The target is bacterial aspartate 1-decarboxylase.

Target sequence: MQIHLIKSKIHRVTVTGANLNYIGSITIDENLMDAANLVEGEKIQVVNNSNGERLETYAIPGERGSGEITLNGAAARKVSPGDILILMAYAIMTPEEAKTFQPKLVFPNEKNLLK

Starting minibinder sequence: GSEEEYEAYASKLTPEELEVFEAAYQNTLEANKGQMSEEEAEDFMADFVEHYVKFEVPDENGDIVIIGQ

Co-folded model of the target and the binder:
Amino acid sequence: MQIHLIKSKIHRVTVTGANLNYIGSITIDENLMDAANLVEGEKIQVVNNSNGERLETYAIPGERGSGEITLNGAAARKVSPGDILILMAYAIMTPEEAKTFQPKLVFPNEKNLLK
Amino acid sequence: GSEEEYEAYASKLTPEELEVFEAAYQNTLEANKGQMSEEEAEDFMADFVEHYVKFEVPDENGDIVIIGQ
């Protein structure tokens, strides 16, 4: 039996941009990525609490301290600036690994910055 | 509220699944409790049930399916 467990979650960030003319990705302030133990290219599950949309994309780093959350490519059609997102990454592990695994959660402020 | 959702979901799990689910809940809370506001901590239980753990299990035909709610 394999467990799919959240390894990283950034809880309730505000979309700052949407860019149709770029490769499919989500740009995330690198300070948030570091705090959530996310790396460039990692698969991100996105839930849009403002409109109910769900999508999957890949993380790229944004300028540190910017609070940037930008959906790029086709994902840009599923958001508007000001929307509230939950960002999640999952790890696959055995039940024994899951019993001691500690997910990394980040709860940014209203400006998408670390508190 | 969210305690009721947690208990309702947990009641559907096998003993092995429940052990993992409860351990994951406590590990997540312990690792992150100092970073949550009081309101965030109150919402965490329901949030955990909805998103955090999904199990790969065989169905009647032996095909692997994922359950997580």

All structures and binding outcomes here are predictions from a modeled interface, not measurements.

Problem: Step 1 makes E17M and E50Q in the starting binder, where E17 only grazes target M1 and E50 forms a salt bridge with target R54. What does removing both charges do?

Solution: The variant is a better predicted binder and becomes the reference, the best design so far, on which the next step is built and judged. Binder M17 and V57 both rest against target M1, while Q50 has no lasting partner. Nonpolar contact may outweigh the lost salt bridge, though neither mutation is tested alone.

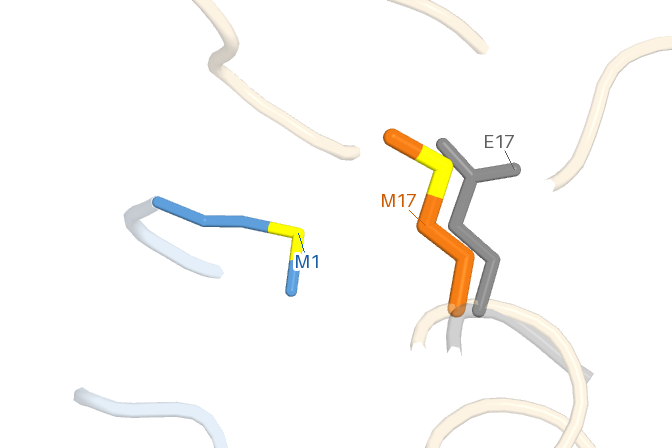
E17M beside target M1, with the old side chain in gray, the new one in orange and the target in blue. In every panel, a dashed line is a polar contact in that particular model; some don't hold up in repeat predictions, and the text doesn't count them.

Problem: Binder A31 touches target Q102, and binder N32 hydrogen-bonds to the backbone of target P103 and L105. How does step 2, A31K with N32M, fare?

Solution: The calculation strongly disfavors it, and the reference stays. No reliable binding pose emerges. Methionine cannot reproduce the amide's hydrogen bonds, which is a plausible cause, but the larger, charged lysine could also contribute.

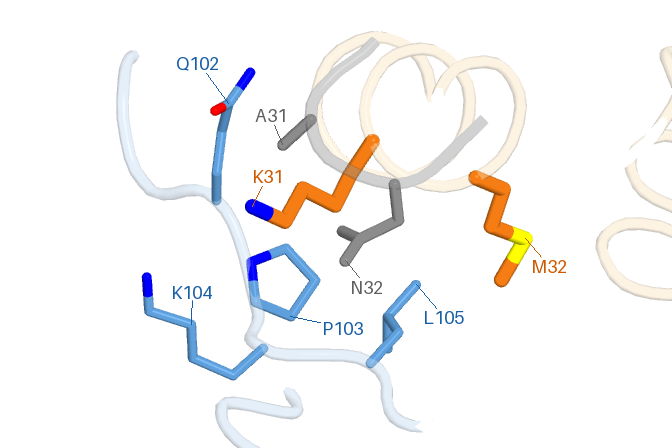
N32M and A31K with target Q102, P103, K104 and L105.

Problem: Step 3 pairs E40D with H51Y. Binder E40 lies against target F107, while binder H51 touches target M88 and hydrogen-bonds through its backbone to target Y90. What follows?

Solution: The pair is expected to enhance affinity and is carried forward. The old contacts survive, D40 adds a salt bridge to target K115, and Y51 reaches target V47. The larger ring may cover this hydrophobic patch more fully, although either mutation could account for the gain.

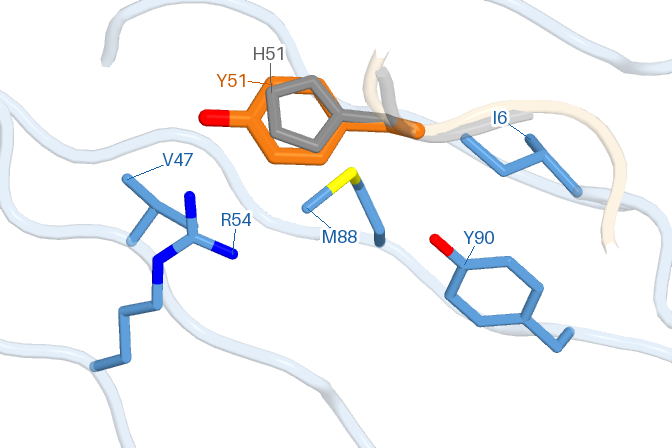
H51Y among target I6, V47, R54, M88 and Y90.

Problem: Binder F44 contacts target L105. Binder E56 lies against target Q2, pairs backbones with it and hydrogen-bonds to target H4. What do F44W and E56R do in step 4?

Solution: They are predicted to destabilize the complex greatly and are dropped. W44 hardly reaches target L105, and R56 keeps the backbone pairing but touches target H4 without the hydrogen bond. A poorly fitting ring, the reversed charge or both may be responsible.

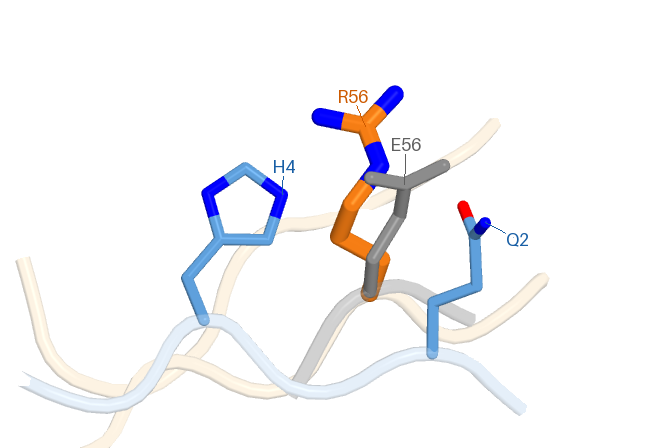
E56R beside target Q2 and H4.

Problem: Step 5 tries M17Y and E56N, changing binder residues that meet target M1 and target Q2 and H4, respectively. How do a ring and a neutral amide compare?

Solution: This is a far poorer predicted binder, so the reference stands. The model cannot place it on the target with confidence, leaving no contacts to explain the result or separate the mutations.

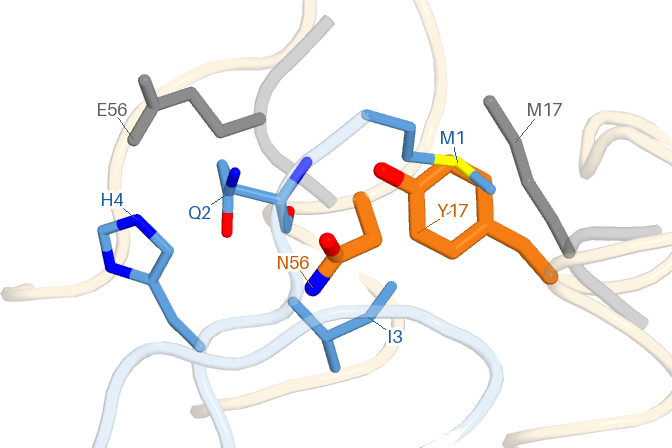
E56N and M17Y laid onto the earlier design's pose, with target M1, Q2, I3 and H4.

Problem: V20, in the binder's second helix, nestles against target I3, P95 and K99. What is the effect of V20S alone in step 6?

Solution: It is predicted to be harmful, and valine stays. Of those target partners, S20 retains only P95, and several contacts shift elsewhere. A small polar side chain probably covers this largely nonpolar surface less well.

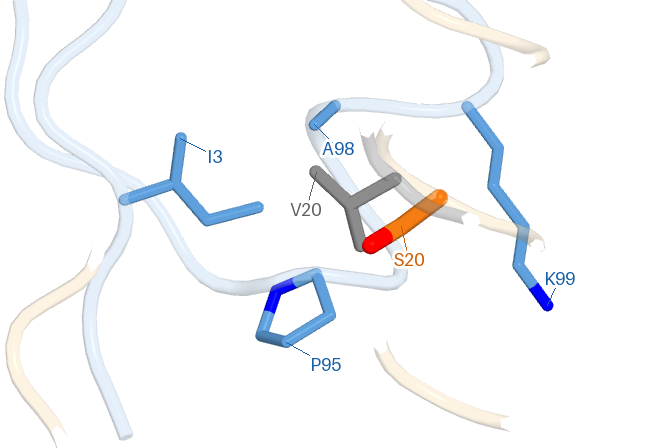
V20S with target I3, P95, A98 and K99.

Problem: Step 7 combines Y51L, Y52F and I66T. Binder Y51 covers target V47 and M88, binder Y52 meets target I6, K9 and L105, and binder I66 brushes target H4. What is the verdict?

Solution: The set is expected to reduce affinity sharply and is discarded. The backbone hydrogen bonds at binder positions 51 and 52 persist, but L51 loses target V47, F52 loses target K9, and T66 makes no consistent contact. Backbone bonding alone seems insufficient here, though the blame cannot be divided.

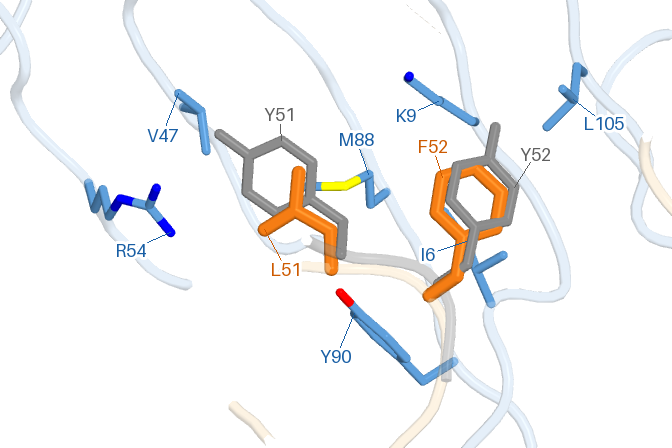
Y52F and Y51L with target I6, K9, V47, M88, Y90 and L105.

Problem: Y9, in the binder's first helix, has no regular contact with the target. Does Y9M in step 8 make a difference?

Solution: The mutation is favored by the calculation and joins the reference. M9 does not engage the target either, so the contacts do not explain the gain.

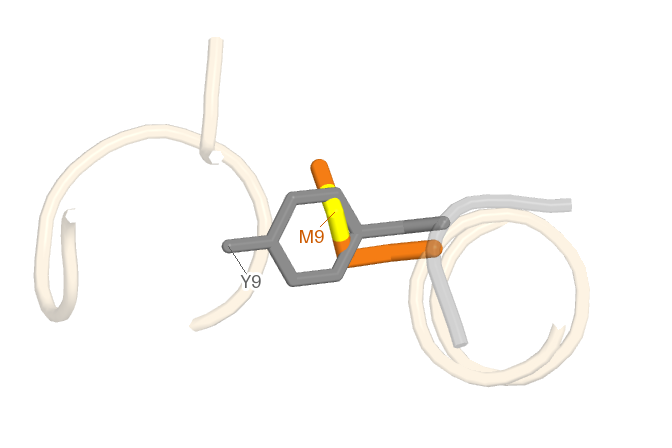
Y9M, with no target residue near enough to draw.

Problem: E16, in the binder's second helix, leans on target M1. What happens when step 9 makes it hydrophobic with E16L?

Solution: The result is a much poorer predicted binder and is set aside. L16 touches target M1 and P95, and binder D43 gains target H11, but binder E56 loses its backbone pairing and packing with target Q2. Loosening the end of the paired strands may cost more than the new contacts return.

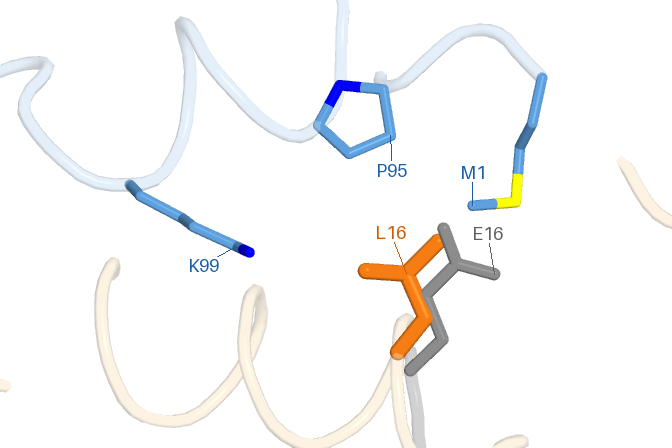
E16L near target M1, P95 and K99.

Problem: Step 10 replaces the same neighbor of target M1 by way of E16I. How does a side chain branched closer to the backbone perform?

Solution: It too is predicted to be very harmful, and glutamate remains. I16 contacts target P95 instead of M1, and binder E56 again parts from target Q2. The repetition suggests that position 16 influences how the binder's first strand sits on the target.

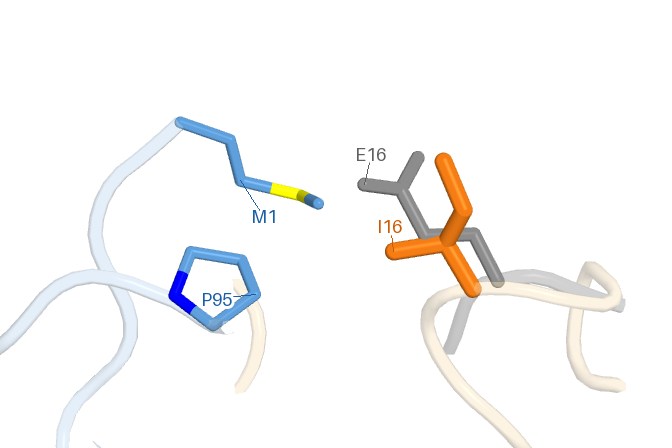
E16I near target M1 and P95.

Problem: Step 11 brings V49A and Y52H. Binder V49 has no stable target partner, while binder Y52 pairs backbones with target I6 and touches target I6, K9 and L105. How do the smaller residues do?

Solution: Together they are predicted to stabilize the complex, and both are kept. H52 preserves those contacts and adds a hydrogen bond to target K9, while binder D43 and D47 hydrogen-bond to target H11. A49 stays off the interface. The added polar bonds may explain the gain, but neither mutation is isolated.

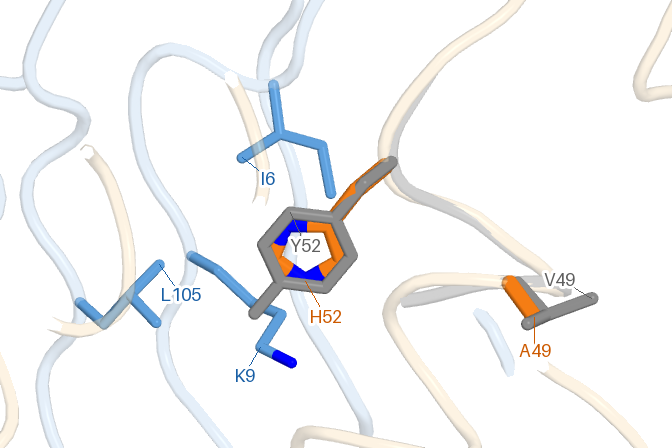
Y52H and V49A with target I6, K9 and L105.

Problem: Binder N32 bonds to the backbone of target P103 and L105, and binder E56 to target Q2 and H4. What if step 12 shortens both with N32S and E56D?

Solution: The calculation disfavors the pair, leaving the reference unchanged. D56 keeps its hydrogen bonds, whereas S32 loses those of asparagine and touches target F107. Binder T28 also leaves target L105. This points toward position 32 without clearing E56D.

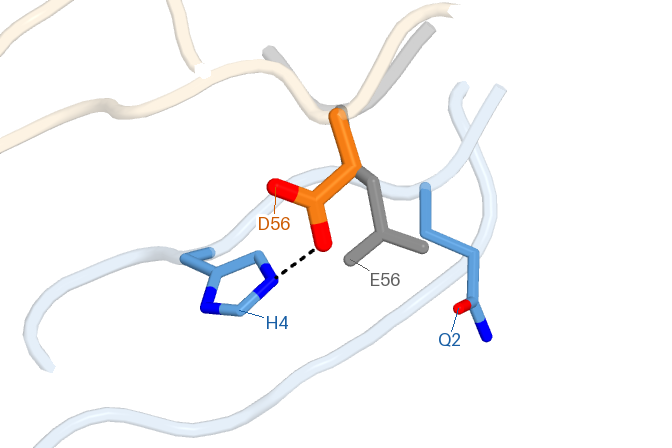
E56D beside target Q2 and H4.

Problem: Step 13 makes only N32D, putting an acid of nearly the same shape in place of the amide that bonds to target P103 and L105. What is the result?

Solution: N32D is expected to reduce affinity and is not adopted. D32 merely skims target L105 and F107, the backbone bonds vanish, and binder D40 loses target F107 and K115. Asparagine can both donate and accept hydrogen bonds, while charged aspartate only accepts, so this stretch of target backbone probably needs the amide.

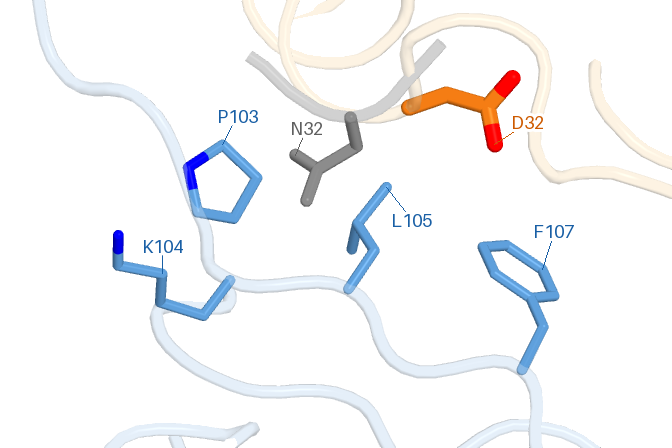
N32D with target P103, K104, L105 and F107.

Problem: Step 14 tests E16D and K54R. Binder E16 touches target M1, and binder K54 pairs backbones with target H4 while lying along target Y90. Do these charge-preserving swaps matter?

Solution: They give a poorer predicted binder and are left behind. D16 loses its hold on the target. Binder R54 keeps the pairing and gains further contact with target H4 but leaves target Y90. Side-chain length and shape seem to matter at one or both positions.

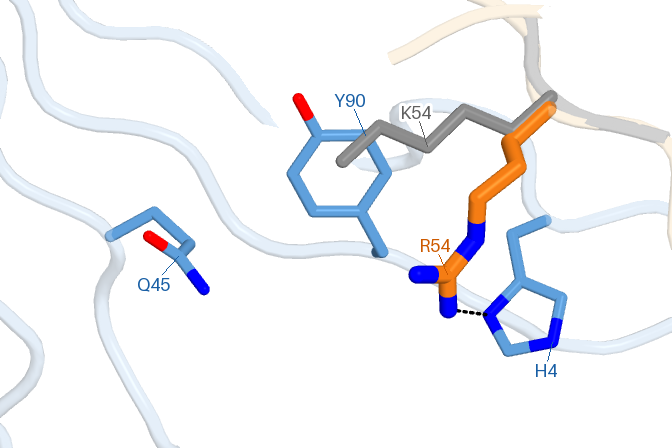
K54R with target H4, Q45 and Y90.

Problem: Binder N32 holds the target backbone at P103 and L105, and binder Q35 lightly brushes target L105 and F107. What comes of N32Y with Q35V in step 15?

Solution: The pair is predicted to destabilize the complex, so the reference holds. Y32 hydrogen-bonds to target K9 and lies on target L105 and F107, and V35 also meets F107. These gains apparently fail to offset the losses, which include asparagine's bonds to the target backbone.

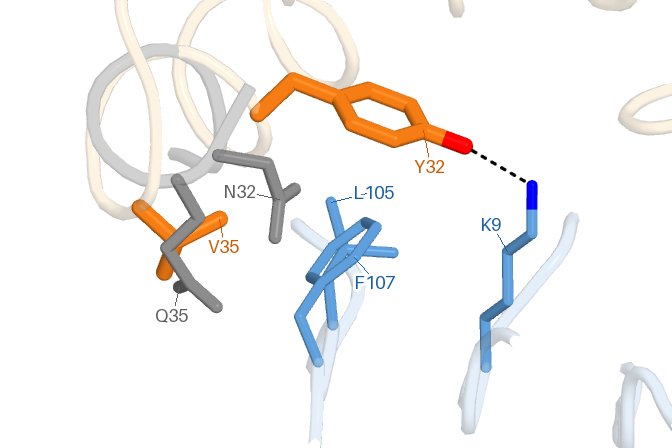
N32Y and Q35V with target K9, L105 and F107, the old binder laid onto the new pose.

Problem: Step 16 makes G1S at the binder's N-terminus, A46G in its third helix and P58E in its first strand. None of the old residues consistently touches the target. What is the outcome?

Solution: The trio is predicted to be helpful and enters the reference. The new residues also stay off the interface. Binder Q35 settles against target F107, while binder D40 and D43 lose target K115 and H11, respectively. These shifts offer no clear explanation.

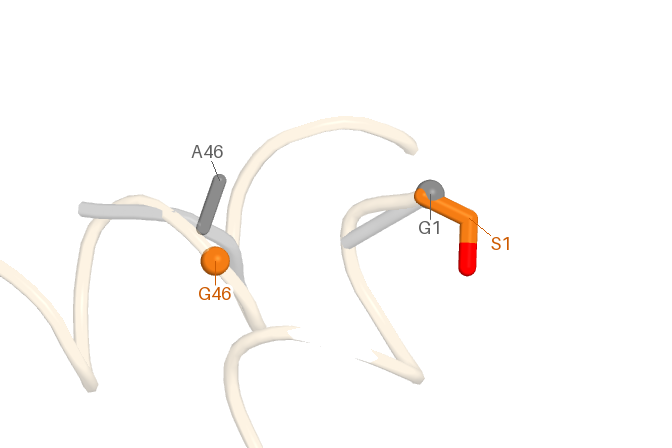
G1S and A46G, with no target residue close enough to show.

Problem: Binder V20 contacts target I3 and P95, binder T28 rests on target P103 and L105, and binder N32 bonds to the backbone of that same pair. How does step 17 fare with V20Y, T28I and N32L?

Solution: It is heavily disfavored by the calculation and is not kept. No trustworthy pose is found. Crowding at position 20 and loss of the amide at 32 are plausible causes, and T28I may contribute too.

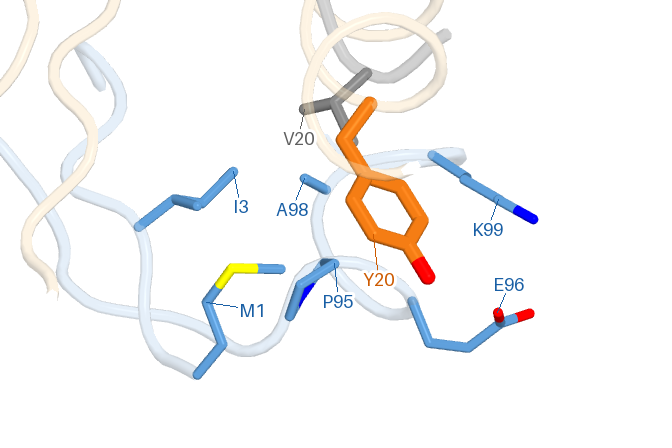
V20Y with target M1, I3, P95, E96, A98 and K99.

The best design overall is the reference from step 16, a far better predicted binder than the start, with a confidently modeled interface. It carries G1S, Y9M, E17M, E40D, A46G, V49A, E50Q, H51Y, Y52H and P58E.

Final sequence: SSEEEYEAMASKLTPEMLEVFEAAYQNTLEANKGQMSEEDAEDFMGDFAQYHVKFEVEDENGDIVIIGQ

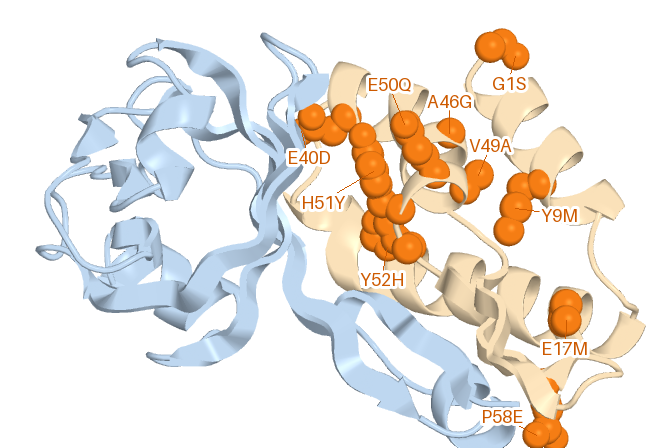
The whole final complex, with the target in pale blue, the binder in pale orange and side chains that differ from the start as orange spheres.

The predictions favor a binder that pairs its backbone with the target's first strand, joining binder H52, K54 and E56 to target I6, H4 and Q2. Around this pairing they favor nonpolar contact: methionine at binder position 17 against target M1, valine at 20 against target I3 and P95, and tyrosine at 51 over target V47, I86 and M88. The preferred polar residues are asparagine at 32 for the target backbone at P103 and L105, histidine at 52 for target K9, and glutamate at 16 and 56. Of these preferences, only those at 16, 20 and 32 rest on single mutations.

The calculation argues against hydrophobic replacements at binder position 16, serine at 20 and giving up the amide at 32, and it disfavors every combination tried that replaces binder E56. Extra contacts appear to be a poor trade when they cost hydrogen bonds to the target's backbone.